Designing a minibinder against Protein S100 from Percomorphaceae

Target sequence: MKKVSTLTNAMVSLTEVFHKYSGKEGDKNKLSKGELKALFKAELGDMLNDPKDPAAVDKFMKELDVNKDGEVDFEEFSILFAALTMSCNEFFETKGK

Starting minibinder: SMRAMIKREIHELRIMIAADRGLVKALESEGRPEDRDMIAATKRVTARLERELREAQEALAQN

Here is the predicted structure of the unmutated complex.
């Protein structure tokens, strides 16, 4: 009936993960630099970014932030996720692994 | 407006390109042979997005 389809769960999980980290400090609906770094390490560490170099993470965040506060809203986070998913799909279509 | 739509597209493309470049950097720093195909796939997507960005920037200059 309603709530445990795989795709619906993925959409809810993405939204919940964003708010899990954005709700910790500052604007509760935006991810600060520290919150986004924590999200990357906890939720996408092996896929996105596992370097010992903090400058790489800071550079990554600067490119994602289109406002002067250095924060990422849900729309920007969703676009980031879509881009990573497009790369996963490209890989799937060419290798299937 | 047309200009506003193009500017929004440019903004979105820049986010997508940055994310994919970051993924390439993360995977290359790991150096694992099994990541070669994912790196190549991500670079192909990045190249497509970069072409779209150039086209959007040209469209903005015309409007």

All structures and outcomes here come from computation, and none has been checked by experiment.

1. Met16Asp and Asp37Trp, made together in the starting binder, were strongly disfavored by the calculation. Met16, in the first helix, had rested against the target's Ala83, and Asp37, in the second, against its Phe91 and Lys95. The variant could not be placed reliably on the target. Burying a carboxylate where a nonpolar chain had been is a plausible cause, but the bulky tryptophan may also have contributed. The starting design remained the template.

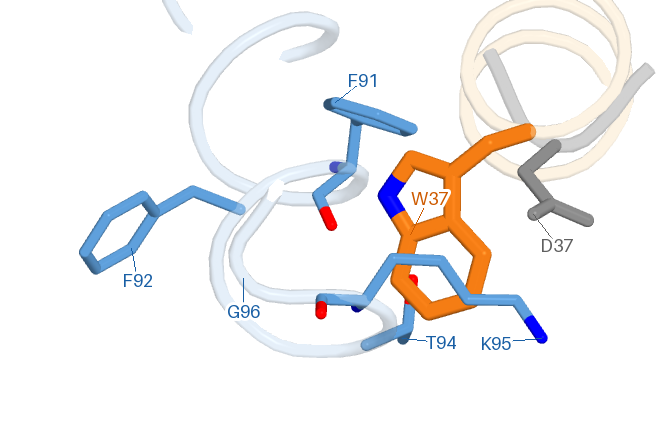
Asp37Trp is overlaid on the earlier pose near target Phe91 and Lys95, with the old side chain gray, the new one orange and target residues blue. Throughout, dashed lines are the polar contacts of just the one model drawn; the description keeps to bonds found in a majority of the models.

2. With Ala19Ile and Ala41Tyr, computed binding went down sharply. Ala19, in the first helix, had touched the target's Leu80, and Ala41, in the second, its Glu90 and Phe91. The variant's position on the target was too uncertain to read new contacts. Alanine lets a helix approach a surface closely, so either larger side chain may have lacked room. Both were dropped.

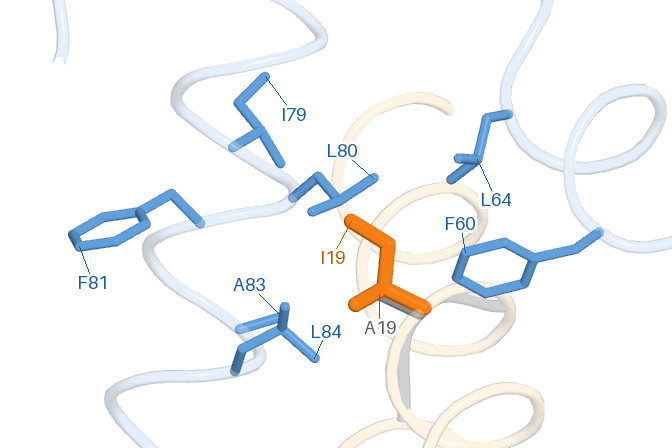
Ala19Ile is overlaid on the earlier pose near target Phe60, Leu80 and Leu84.

3. Asp20Asn, in the first helix, was predicted to be helpful. The aspartate had lain against the target's Ala83 and hydrogen bonded to its Ser87. Asparagine did both and added a hydrogen bond to the Ala83 backbone. Its amide can donate to a backbone carbonyl, which a charged carboxylate cannot, and it is also easier to bury. This variant became the template.

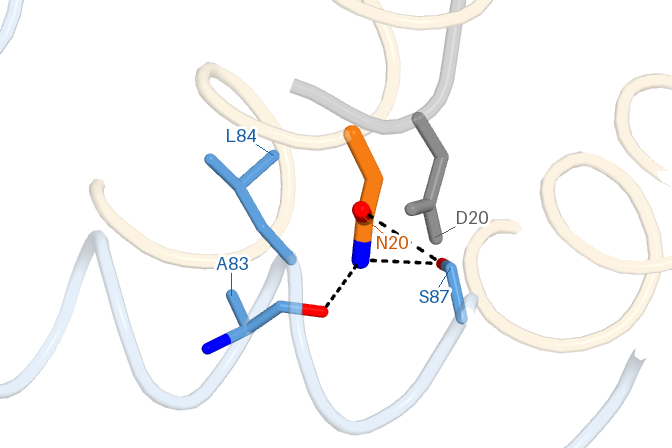
Asp20Asn is shown with target Ala83, Leu84 and Ser87.

4. Predicted affinity was lower with Met38Leu, in the second helix. Methionine had stretched across the target's Ser87, Cys88 and Phe91, whereas leucine reached only Phe91. The two are similarly hydrophobic, so the longer, more flexible chain probably just fitted this surface better. Met38 stayed.

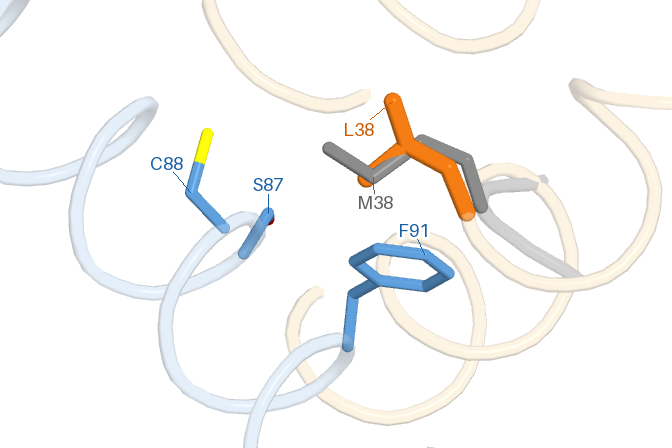
Met38Leu is shown with target Ser87, Cys88 and Phe91.

5. The calculation favored Glu30Ile, at the end of the first helix. The glutamate had touched the target's Asp50 and Ala56, which put two negative charges close together. Isoleucine kept those contacts and also reached the target's Leu48. Relief of the repulsion and extra nonpolar contact probably both helped, and Ile30 joined the template.

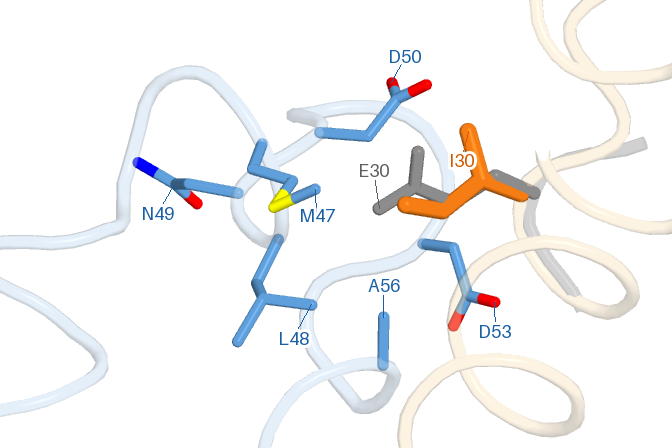
Glu30Ile is shown with target Leu48, Asp50 and Ala56.

6. Asp37Gln left computed binding about where it was. In the current template Asp37 leaned on the target's Phe91, and glutamine did the same. The negative charge seemed dispensable here, but removing it gained nothing, so Asp37 was retained.

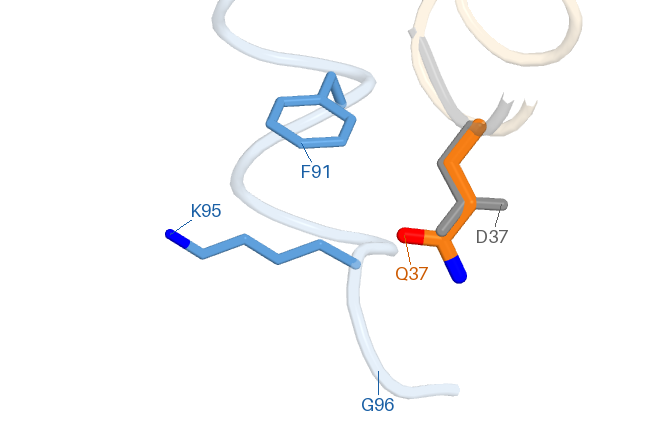
Asp37Gln is shown with target Phe91, Lys95 and Gly96.

7. Glu12Ile, in the first helix, was predicted to be harmless, though no improvement. The glutamate had touched the target's Ile79 while sitting near the like charge of its Glu75. Isoleucine kept the Ile79 contact without that repulsion, and binder Met16 picked up the target's Met86. The contacts did not explain why these apparent gains made no difference. The template was unchanged.

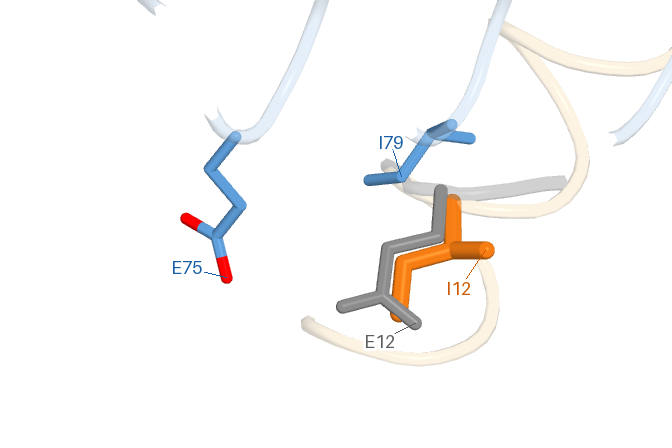
Glu12Ile is shown with target Glu75 and Ile79.

8. Ala18Leu, also in the first helix, made predicted affinity much lower. Alanine had sat against the target's Leu64, while the larger leucine only grazed Glu63 and Leu64. This target loop apparently offered no pocket for the extra bulk, which may have hindered the helix from settling. The mutation was discarded.

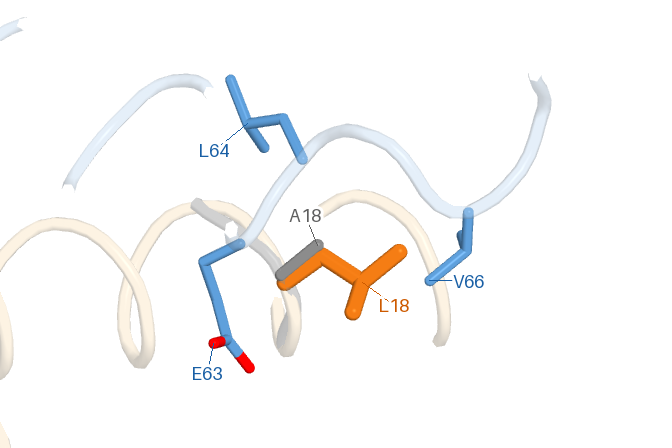
Ala18Leu is shown with target Glu63, Leu64 and Val66.

9. The combination of Asn20His and Arg44Asn was predicted to be very harmful. Histidine preserved the hydrogen bonds to the target's Ala83 backbone and Ser87, and also touched its Met86. In the second helix, Arg44 had formed a salt bridge with the target's Glu90 and a hydrogen bond with its Thr94, but the shorter, neutral asparagine hardly reached Glu90.

Elsewhere, binder Thr42 gained a hydrogen bond to target Ser87 and binder Leu49 met target Met86, while binder Ala19 came away from target Leu80 and Leu84. Either the lost salt bridge or a shifted first helix could have been responsible. Neither mutation was kept.

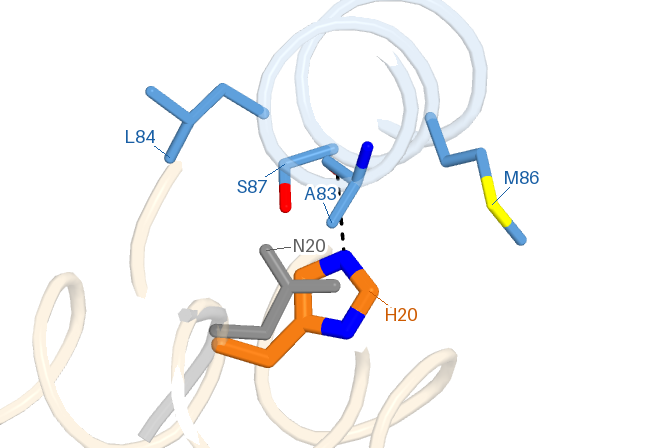
Asn20His is shown with target Ala83, Met86 and Ser87.

10. Computed binding went up with Glu12Lys and Ala18Gly. Lysine kept the contact with the target's Ile79 and replaced a negative charge near its Glu75 with a positive one, although no salt bridge appeared. Glycine gave up alanine's firm contact with the target's Leu64 and only skimmed Glu63, Leu64 and Asp65, while binder Arg14 now reached Asp65.

Step 7 suggested that merely removing Glu12 was not enough. The gain may have come from the positive charge, from a closer approach allowed by glycine, or from both. The pair entered the template.

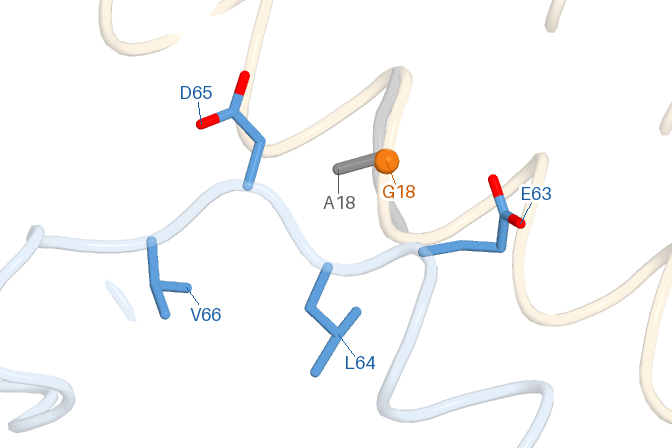
Ala18Gly is shown with target Glu63, Leu64 and Asp65.

11. Ala19Ser was disfavored by the calculation. Alanine had nestled against the target's Leu80 and Leu84. Serine stayed on Leu80 and hydrogen bonded to its backbone but lost Leu84, and binder Met38 lost the target's Ser87. The new bond probably did not repay the cost of putting a hydroxyl among leucines. Ala19 stayed.

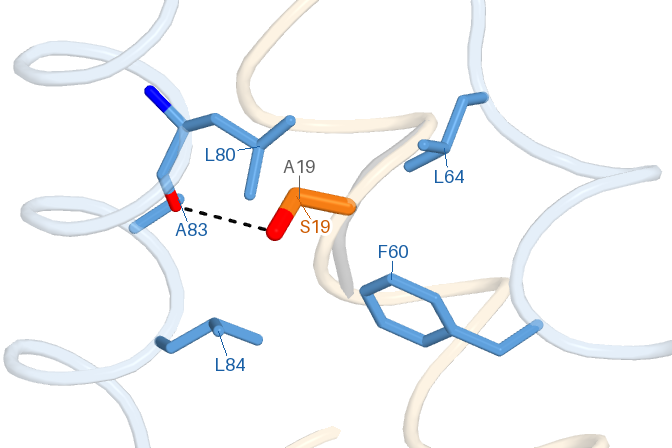
Ala19Ser is shown with target Phe60, Leu80 and Leu84.

12. With Arg21Glu, in the first helix, predicted affinity was lower. Arginine had lain against the target's Glu63, and glutamate put a like charge beside it instead. Binder Arg14 also lost its contact with the target's Asp65. Repulsion from this acidic stretch was the likely cause, and the template kept Arg21.

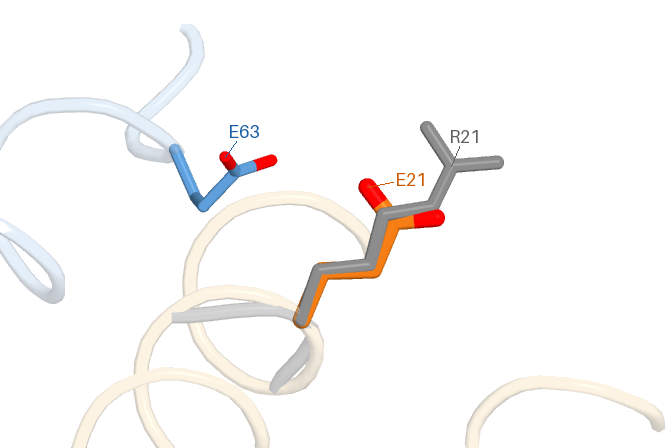
Arg21Glu is shown with target Glu63.

13. Met16Thr sent computed binding far down. Methionine had spanned the target's Ile79, Ala83 and Met86, but threonine reached only Ala83. Binder Ala19 lost target Leu80 and Leu84, and binder Asn20 lost its bond to the Ala83 backbone. A new hydrogen bond from binder Thr42 to target Ser87 did not compensate. Methionine's long nonpolar chain seemed to seat this whole part of the helix, consistent with step 1, and it was retained.

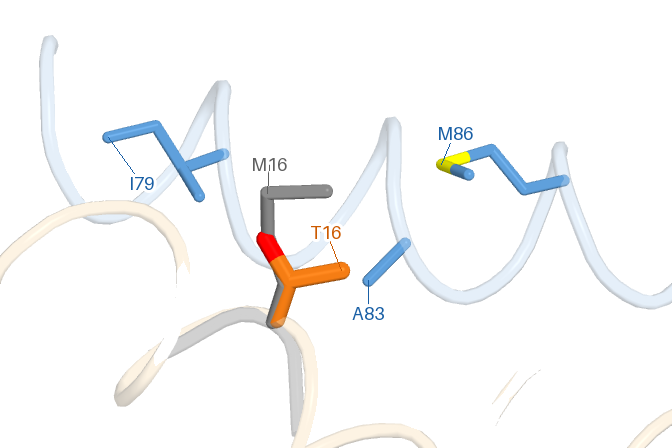
Met16Thr is shown with target Ile79, Ala83 and Met86.

14. The calculation strongly disfavored Ala41Leu. Leucine kept alanine's contacts with the target's Glu90 and Phe91 and added Thr94. However, binder Arg44 lost its salt bridge to Glu90, Asn20 its bond to the target's Ala83 backbone, and Ala19 its contact with the target's Leu84. The larger side chain probably acted as a wedge, disturbing both helices, as tyrosine may have done in step 2. Ala41 stayed.

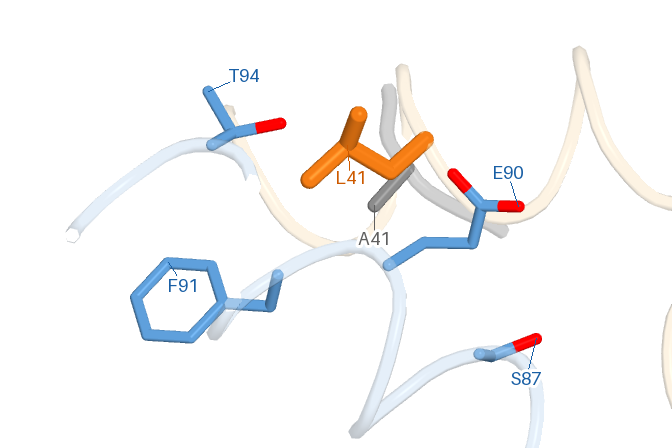
Ala41Leu is shown with target Glu90, Phe91 and Thr94.

15. Lys25Ile with Asp37Glu was predicted to be helpful. In the first helix, isoleucine touched the target's Glu63 as lysine had, and in the second, glutamate touched its Phe91 as aspartate had. Binder Arg21 lost its contact with Glu63. These contacts offered no clear explanation. Glutamate generally suits a helix better than aspartate, but so does glutamine, which made no difference in step 6. Neither mutation could be credited alone, and both went into the template.

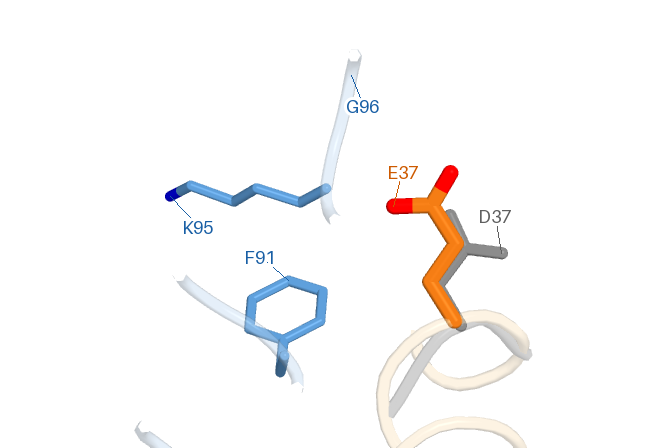
Asp37Glu is shown with target Phe91, Lys95 and Gly96.

16. Predicted affinity was much lower with Asn20His and Thr42Ser. Histidine kept asparagine's hydrogen bonds to the target's Ala83 backbone and Ser87, and made added contact with Met86 and Ser87. In the second helix, serine replaced threonine's packing against Ser87 with a hydrogen bond to it. As in step 9, binder Ala19 parted from the target's Leu80 and Leu84. That repetition suggested the histidine ring was lifting the helix, although it was never tested alone. The template was left as it was.

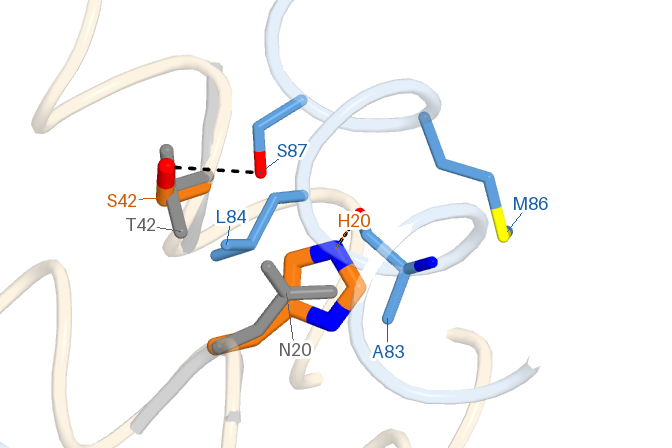
Asn20His and Thr42Ser are shown with target Ala83, Met86 and Ser87.

The best design was the template from step 15, carrying Glu12Lys, Ala18Gly, Asp20Asn, Lys25Ile, Glu30Ile and Asp37Glu. Its predicted affinity was far higher than that of the starting binder, and its interface was modelled with confidence.

Final minibinder: SMRAMIKREIHKLRIMIGANRGLVIALESIGRPEDREMIAATKRVTARLERELREAQEALAQN

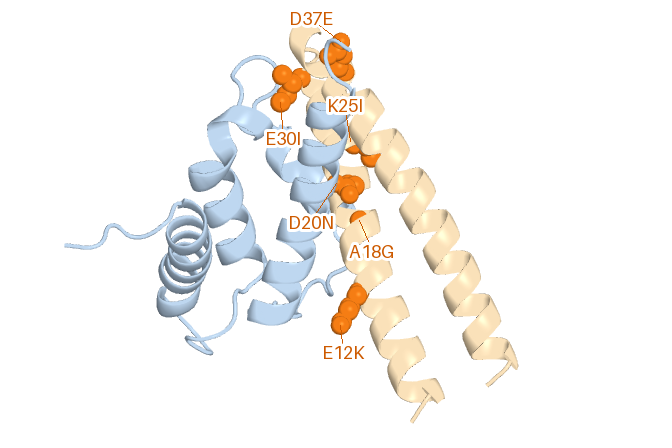
The whole final complex is shown with the target pale blue, the binder pale orange and the side chains that differ from the start as orange spheres.

Overall, the predictions favored a binder lying close along the target helix that runs from Glu76 to Thr94. They preferred long, flexible nonpolar side chains at binder Met16, over target Ile79, Ala83 and Met86, and at Met38, over target Ser87, Cys88 and Phe91. They favored small residues at binder positions 18, 19 and 41, with nonpolar Ala19 against the target's leucines, and a compact amide at position 20 to bond with the target's Ala83 backbone and Ser87.

Around the edges, the calculation preferred hydrophobic Ile30 beside target Leu48 and Asp50, and arginine over glutamate at binder position 21, near target Glu63. The best design also had Lys12 on target Ile79 and Arg44 paired with target Glu90, though neither was tested in isolation. The predictions argued against acidic residues facing target Asp50 or Glu63, shorter replacements for the methionines, and extra bulk or hydrogen bonds gained at the expense of the close fit around binder Ala19.